Designing a helical minibinder against bacterial MsrA

A surface that mixes aromatic rings with charged and amide side chains poses a chemical problem: a binder must cover the nonpolar faces while compensating the polar groups for the water they lose. The site considered here, on bacterial peptide methionine sulfoxide reductase MsrA, was such a surface. All structures and binding effects described were computed, and none was measured.

Target sequence: MKNTEIATFGAGCFWCTEAMFQDLKGVHKVASGYSGGHVDQPTYKEVCTGTTGHAEVLQIHFDPTIISYQELLEALWYAHDPTQLNRQGNDIGTQYRSAIYYHNEAQKNAAEASKQAAATLFSQPIVTEITAFSQFYPAEDYHTDYFNLHGENPYCSAVVGPKVKKFRQKFATKLKS

Starting binder: PGERERRRLERIIRRLVRRRRDVRIAIAKWHEDGGKDMRYFYMVMMQLAVVEFQIDWVLERLQ

Folding the sequences together gives this model.
């Protein structure tokens, strides 16, 4: 892919965020994994303990001529509640924290500006971590495309599905056909 | 809520978070073991959904 930039975001459970972002026009690939912690090559089970320092993250490979980093940030603020410290909704733990791991100075500046602009959308302060990207550890293969492959179960139907549906309604004109 | 009730709800939330962690670990193990027992899978996913709603109930009372 010749026109590919990378974005790395934490916004809660990566089953949800994968399902939201993978269908946006200009997004070539979405990879779920772990970043921002101190344990090398963590497993999902280790991250679930909340002791590795890692956030669940989504690494998005996108064509910046079709969808900009700024447009991805706007989708990010809608995709989750960025005012919740060390949780996302009922997913309580540091692994579910709101985070932006920037890959260059332009992304840092865009993330900071977007966070400031988005503050008017929320009644509480945005607590999203904005930190330099360091390392991405891919999640286990069974996490890939989880909502689409495993989504007909009580948890995905009751919890994940409604969040994805709401996102798809908001961004309907920007979805892949 | 008063201070005593808040402390009680905070203890409950910590227990529920640990339970959620254990259920997620059980789901991970199910996938690693080949993902064959669908009856078990649906049961643990139901347990995950139930703990999610229990946490929601406690968080609402802590507001």
């Amino acid at each position: 892919m010749k026109n590919t930039e990378i974005a790395t975001f934490g916004a809660g459970c990566f089953w949800c965020t994968e399902a939201m972002f993978q269908d946006l026009k200009g997004v070539h690939k979405v990879a779920s994994g772990y970043s921002g912690g101190h344990v090398d090559q963590p497993t999902y089970k280790e991250v679930c303990t909340g002791t590795t320092g890692h956030a669940e993250v989504l690494q998005i490979h996108f064509d910046p001529t079709i969808i900009s980093y700024q447009e991805l940030l706007e989708a990010l603020w809608y995709a989750h509640d960025p005012t919740q410290l060390n949780r996302q909704g009922n997913d309580i733990g540091t692994q579910y924290r709101s985070a932006i791991y920037y890959h260059n100075e332009a992304q840092k500046n865009a993330a900071e500006a977007s966070k400031q602009a988005a503050a008017t959308l929320f009644s509480q302060p945005i607590v999203t971590e904005i930190t330099a990207f360091s390392q991405f550890y891919p999640a286990e293969d069974y996490h890939t495309d989880y909502f689409n492959l495993h989504g007909e179960n009580p948890y995905c139907s009751a919890v994940v599905g409604p969040k994805v549906k709401k996102f798809r309604q908001k961004f309907a004109t920007k979805l892949k056909s | 809520p008063g201070e005593r009730e808040r402390r009680r709800l905070e203890r409950i939330i910590r227990r529920l978070v640990r339970r959620r962690r254990d259920v997620r670990i059980a789901i991970a193990k199910w996938h690693e073991d080949g993902g064959k027992d669908m009856r078990y899978f649906y049961m643990v996913m139901m347990q995950l959904a139930v703990v999610e709603f229990q946490i929601d109930w406690v968080l609402e009372r802590l507001q």

The 63-residue binder laid two helices across the site. Substitutions refer to the binder, and each variant was compared with the parent sequence, meaning the best design up to that point.

The variant p.Arg21Val + p.Ala28Val + p.Phe41Gln was predicted to weaken binding. In the first helix, Val21 still touched target Cys48, while Val28 kept target Tyr44 but exchanged Lys45 for Tyr142. In the second, Gln41 only grazed target Asn153, against which the phenyl ring had rested. Lost ring packing may have contributed.

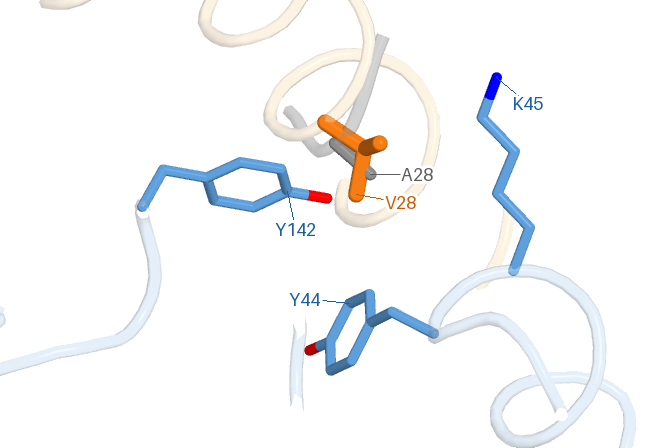
The p.Ala28Val site with target Tyr44, Lys45 and Tyr142, showing the old side chain in gray, the new in orange and target residues in blue. The close-ups each come from a single predicted structure, whose polar contacts are dashed; the text follows the consensus of the predictions, so the two can differ.

Computed binding went down sharply with p.Ala28Gln + p.His31Trp. Binder Ala28 had fitted against target Tyr44 and Lys45, and binder His31 had lain among target Tyr142, Tyr146 and His150, hydrogen bonding to Tyr146. No reliable bound structure emerged, perhaps because the larger side chains lacked room.

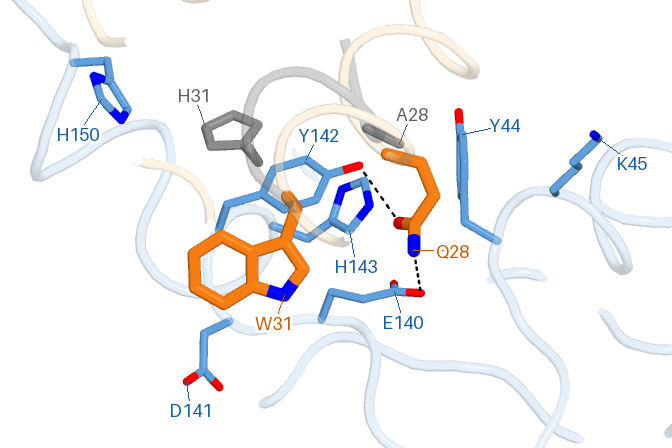
The p.Ala28Gln + p.His31Trp sites with target Tyr44, Lys45, Tyr142 and His150.

The combination p.Arg20Lys + p.Met45Gly + p.Met46Tyr was expected to enhance affinity greatly, and it became the parent sequence. Lys20 kept arginine's salt bridge to target Asp91 and traded a hydrogen bond to target Tyr155 for bonds to the side chain and backbone of target Asn90. Met45 had pressed against target Trp15, Tyr146, Asn153 and Tyr155, whereas glycine made only glancing contact. Tyr46, like methionine, covered target Pro154. Removing bulk may have let the second helix seat better, since binder Phe41 gained contact with target His150 and a backbone hydrogen bond with target Asn153, but the three contributions could not be separated.

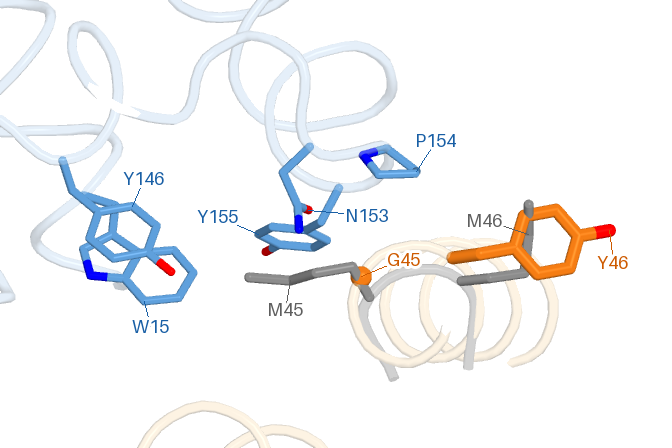
The p.Met45Gly + p.Met46Tyr sites with target Trp15, Tyr146, Asn153, Pro154 and Tyr155.

Introducing p.Lys20Asn + p.Gly45Leu + p.Ile55Trp was predicted to destabilize the complex severely, and the binder could not be placed with confidence. Asparagine lacked the charge that had paired with target Asp91, leucine added bulk beside target Tyr155, and tryptophan enlarged a side chain already touching target Asn90. Any of these could have been responsible.

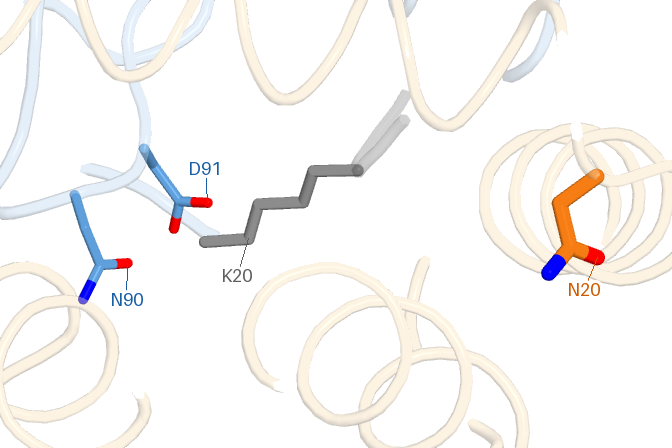
The p.Lys20Asn site with target Asn90 and Asp91, the variant superimposed on the parent's pose.

The variant p.Arg21Gln + p.Phe41Leu + p.Tyr42Val was expected to hurt binding badly. Gln21 replaced packing against target Cys48 with a hydrogen bond to its backbone. Leu41, however, lost target His150 and the backbone bond with target Asn153, and Val42 kept target Pro154 but no longer reached Asn153. The aromatic pair probably covered this patch better than smaller aliphatic groups could.

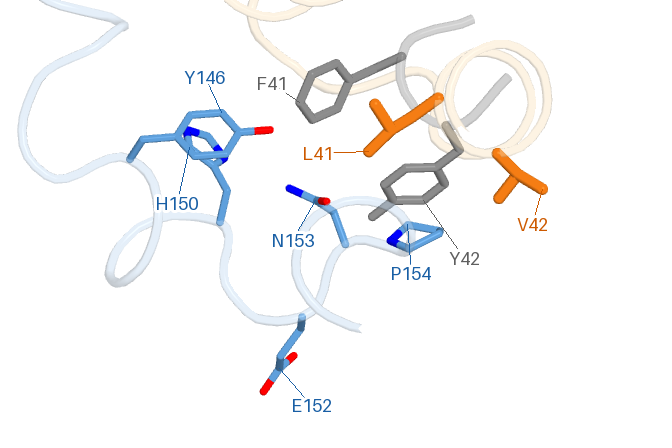
The p.Phe41Leu + p.Tyr42Val sites with target His150, Asn153 and Pro154.

With p.Gly45Ile + p.Glu52His + p.Ile55Val, computed binding fell steeply and the binder's position became uncertain. Glu52 had hydrogen bonded to target Asn90 and paired with target Lys163, while Ile55 had leaned on Asn90. Disturbing those contacts may have mattered, as may forcing a branched side chain into glycine's place.

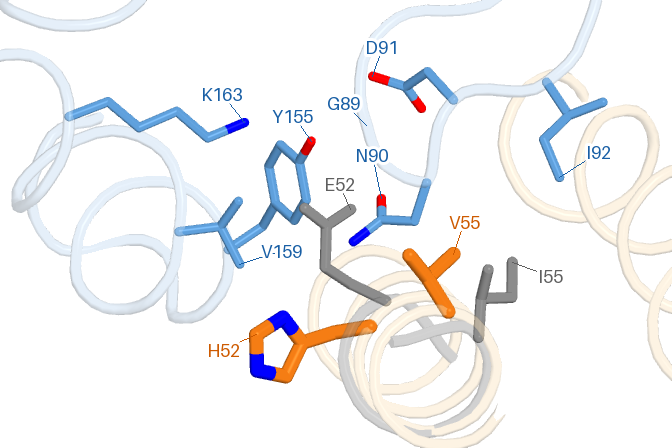
The p.Glu52His + p.Ile55Val sites with target Asn90, Asp91, Val159 and Lys163, overlaid on the parent's pose.

The pair p.Arg21Pro + p.Glu32Lys was expected to reduce affinity greatly, and it gave no dependable complex. Lysine should have relieved the repulsion between Glu32 and target Glu140. Proline, however, has no amide hydrogen to donate, so it plausibly disrupted the first helix where Arg21 had met target Cys48.

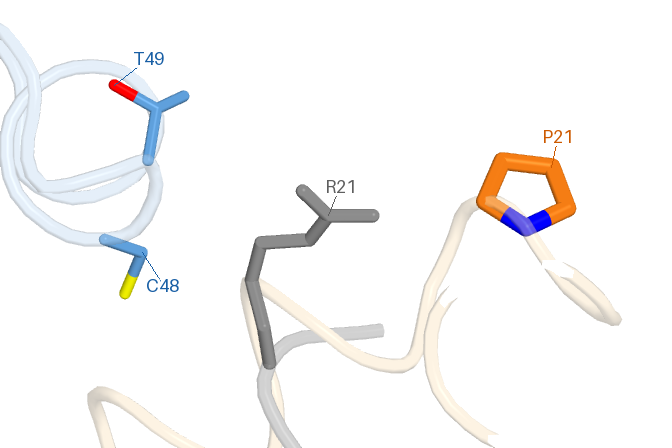
The p.Arg21Pro site with target Cys48 and Thr49, overlaid on the parent's pose.

Binding was predicted to weaken markedly with p.Arg24Met + p.Leu59Thr. Arg24 had formed a salt bridge with target Asp91 and hydrogen bonds with target Tyr96 and Tyr155. Methionine, lacking both charge and donors, merely brushed target Tyr44 and Tyr96. Thr59 also gave up leucine's contact with target Asn90, although the lost polar network seemed the likelier cause.

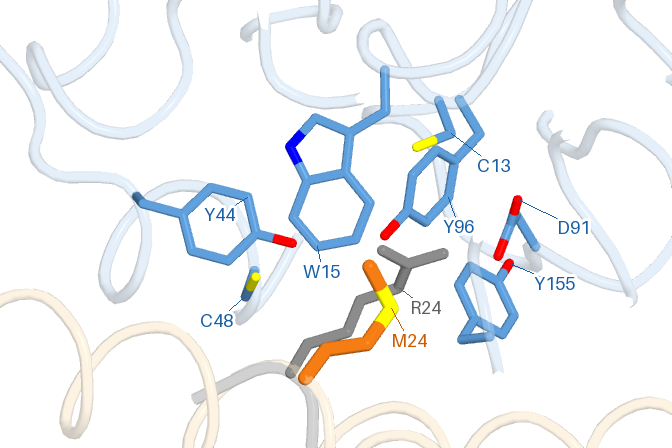
The p.Arg24Met site with target Tyr44, Asp91, Tyr96 and Tyr155.

The substitutions p.Tyr42Ala + p.Leu48Tyr were predicted to destabilize the complex substantially. Alanine scarcely reached target Asn153 and Pro154, which the ring had covered. Tyr48 retained leucine's contact with target Tyr155, but that residue lost its hydrogen bond to binder Arg24 and its packing with binder Ala49, suggesting a disturbed local fit.

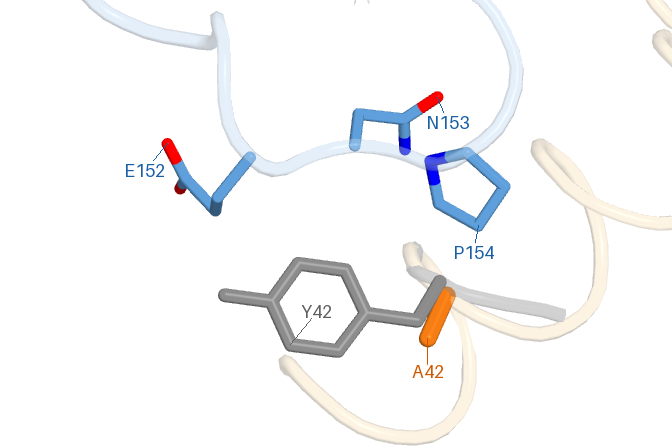
The p.Tyr42Ala site with target Glu152, Asn153 and Pro154.

A large drop in computed binding followed p.Ile25Gln + p.Leu48Glu. Ile25 had touched target Lys45 and Cys48; glutamine kept Lys45 and bonded to its backbone but lost Cys48. Glu48 still lay against target Tyr155, where a carboxylate probably cost more to strip of water than leucine had.

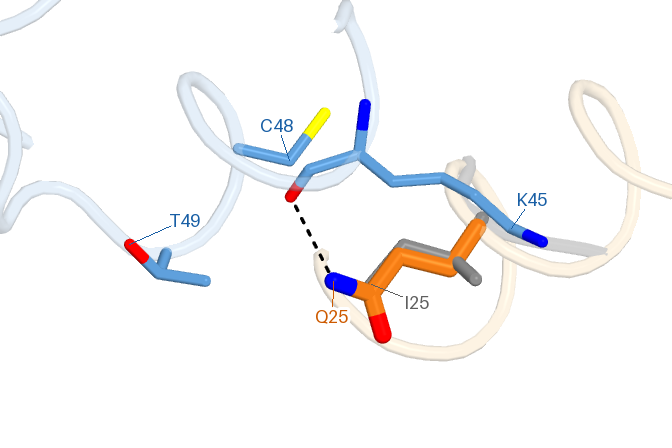
The p.Ile25Gln site with target Lys45, Cys48 and Thr49.

The variant p.Gly2Ser + p.Lys29Asp + p.His31Pro was expected to hurt binding considerably. Binder position 2, in a loop, made no lasting contact in either form, and Asp29 gained a salt bridge to target Lys45. Pro31 kept target Tyr142 but lost His150 and Tyr146, including the hydrogen bond. That loss, or helix strain from proline, apparently outweighed the new ion pair.

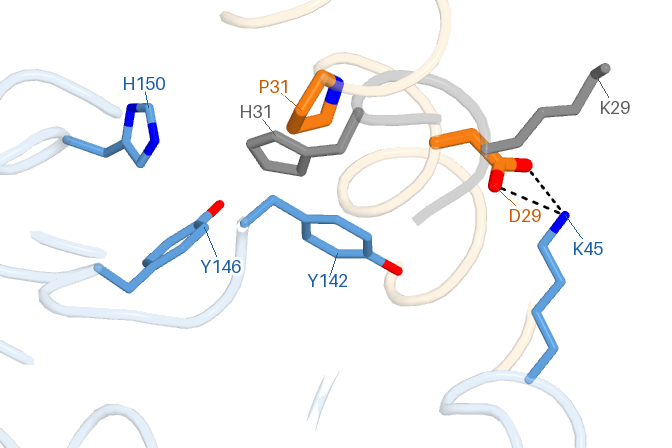
The p.Lys29Asp + p.His31Pro sites with target Lys45, Tyr142, Tyr146 and His150.

Combining p.Arg24Trp + p.Phe41Thr + p.Gly45Leu was expected to reduce affinity drastically. No trustworthy binding mode remained to explain why, but the substitutions removed a charge partner of target Asp91, took the ring away from target His150 and Asn153, and added bulk near target Tyr155.

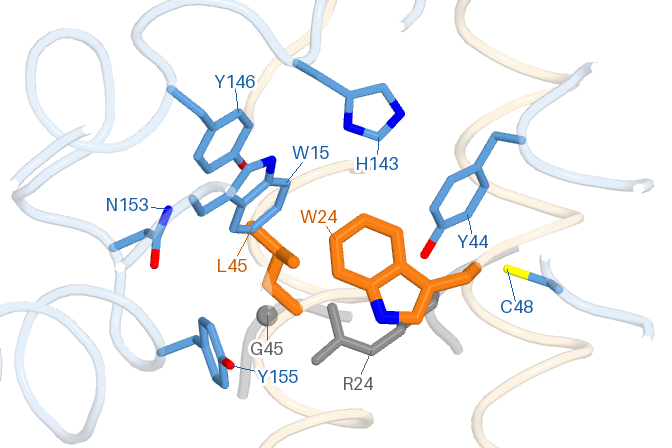
The p.Arg24Trp + p.Gly45Leu sites with target Trp15, Tyr44, Tyr146 and Tyr155.

With p.Phe41Gly + p.Leu48Pro, the complex was predicted to be strongly destabilized, and its geometry was unresolved. Phe41 had engaged target His150 and Asn153, and Leu48 target Tyr155. Besides removing those side chains, glycine and proline both disfavor helices and may have loosened the second one.

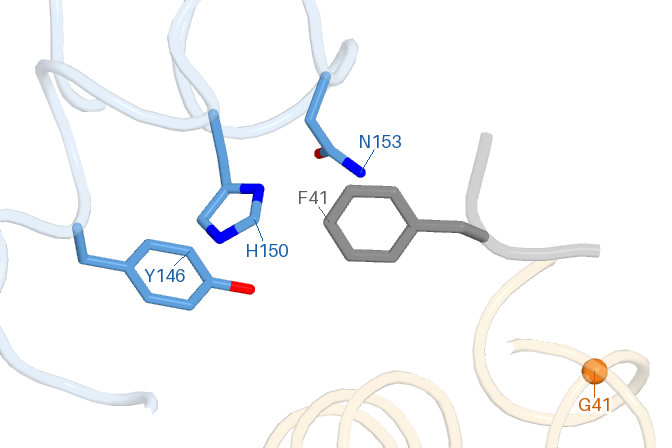
The p.Phe41Gly site with target Tyr146, His150 and Asn153, overlaid on the parent's pose.

Computed binding went far down for p.Lys20Asp + p.Arg24Val + p.Ala49Lys, which could not be reliably positioned. Both cations that had paired with target Asp91 were gone, one replaced by a potentially repulsive carboxylate. Lysine also put a long, charged chain where Ala49 had sat against target Tyr155.

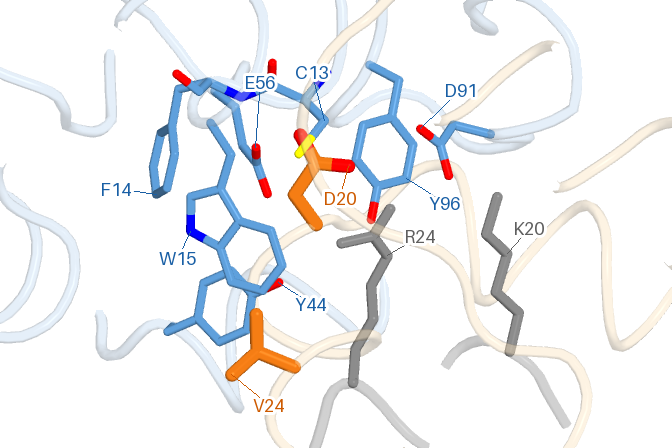
The p.Lys20Asp + p.Arg24Val sites with target Tyr44, Asp91 and Tyr96, overlaid on the parent's pose.

The pair p.Phe53Leu + p.Asp56Thr was predicted to strengthen binding and was carried forward. Phe53 had only skimmed target Ala158 and Val159, and leucine made no persistent contact, so the ring appeared dispensable. Thr56 hydrogen bonded to target Asn90, which aspartate had hardly touched. That bond may have helped, although binder Glu52 lost its salt bridge to target Lys163 and binder Ala49 its contact with target Tyr155.

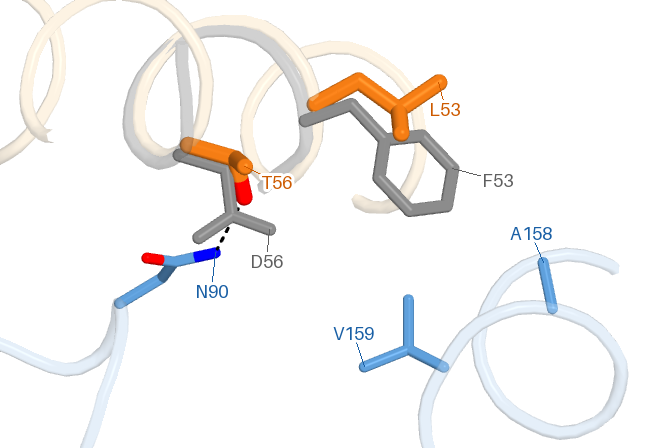
The p.Phe53Leu + p.Asp56Thr sites with target Asn90, Ala158 and Val159.

The variant p.Lys29Leu + p.Leu48Lys was predicted to weaken binding greatly. Position 29 lost only a marginal contact with target Lys45. Lys48 still lay on target Tyr155, but the hydrogen bond from binder Arg24 to that tyrosine disappeared. Together with the glutamate variant, this suggested that either charge suited position 48 poorly.

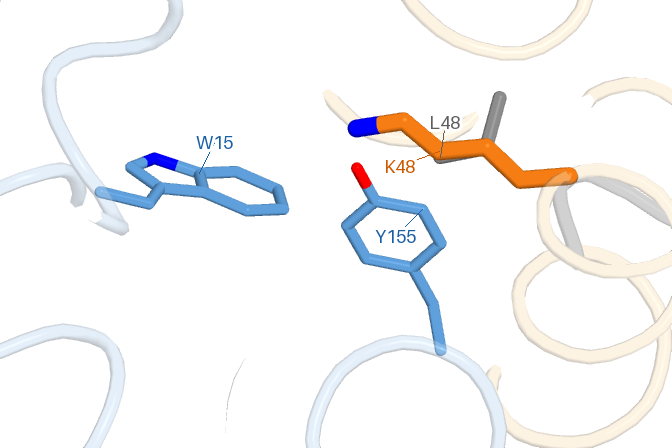
The p.Leu48Lys site with target Trp15 and Tyr155.

Computed binding went up with p.Glu52Ser + p.Thr56Asp, which became the parent sequence. Ser52 kept the backbone hydrogen bond with target Asn90 and gave up glutamate's other contacts with Asn90 and Val159, but it also removed a negative charge near target Asp91. The restored Asp56 now both bonded to and packed against target Asn90. Binder Ala49 regained target Tyr155, and binder Leu59 reached target Ile92. Relief of repulsion was a plausible explanation, though neither substitution was tested alone.

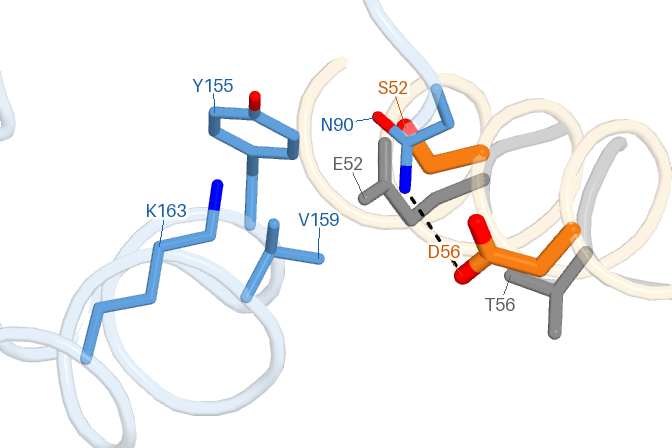
The p.Glu52Ser + p.Thr56Asp sites with target Asn90, Tyr155, Val159 and Lys163.

The substitutions p.Lys20Met + p.Gly45Ser were expected to reduce affinity sharply, and no convincing bound arrangement resulted. Methionine resembled lysine in length but could not reproduce its bonds to target Asn90 and Asp91. Serine may also have fitted less well than glycine beside target residues 153 to 155.

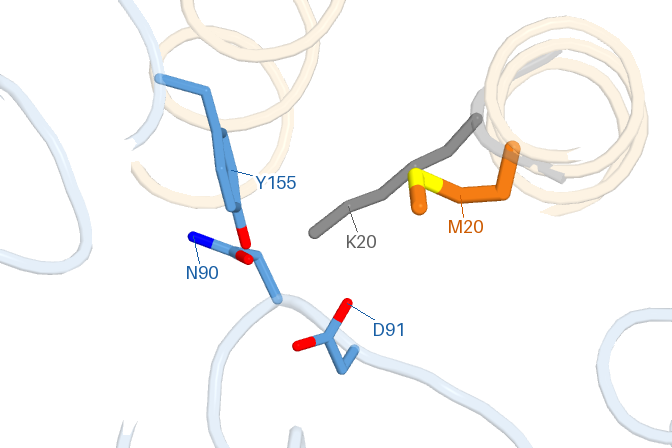
The p.Lys20Met site with target Asn90, Asp91 and Tyr155, overlaid on the parent's pose.

The best design overall therefore carried p.Arg20Lys + p.Met45Gly + p.Met46Tyr + p.Glu52Ser + p.Phe53Leu. It had a confidently modelled interface and was predicted to bind far more strongly than the starting binder.

Final sequence: PGERERRRLERIIRRLVRRKRDVRIAIAKWHEDGGKDMRYFYMVGYQLAVVSLQIDWVLERLQ

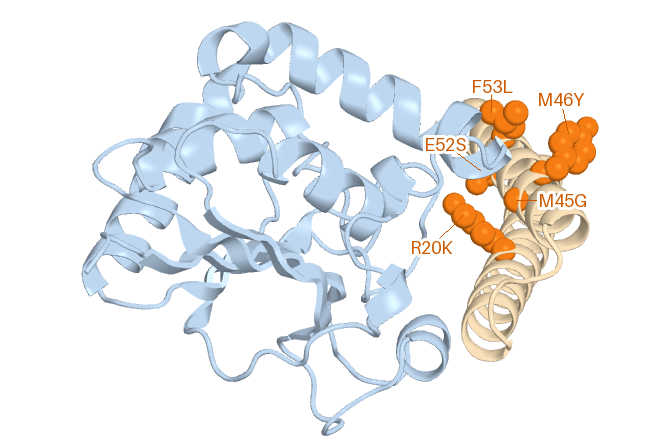
The whole final complex, with the target in pale blue, the binder in pale orange and side chains that differ from the start as orange spheres.

Because substitutions always came in groups, preferences at single positions remained inferences. On the first helix, the predictions favored cationic hydrogen bond donors, Lys20 and Arg24, directed at target Asp91 and its neighbors Asn90, Tyr96 and Tyr155. They also favored nonpolar Ile25 and small Ala28 against the target helix bearing Tyr44, Lys45 and Cys48, with His31 bonded to target Tyr146.

On the second helix, they favored aromatic rings at 41, 42 and 46 over target His150, Asn153 and Pro154, glycine at 45, and nonpolar Leu48 and Ala49 on target Tyr155. Near target Asn90, they preferred a small neutral residue at 52 and a hydrogen bonding partner at 56. They disfavored loss of either cation, smaller replacements for the rings at 41 and 42, charge at 48, bulk at 28 or 45, and proline within either helix.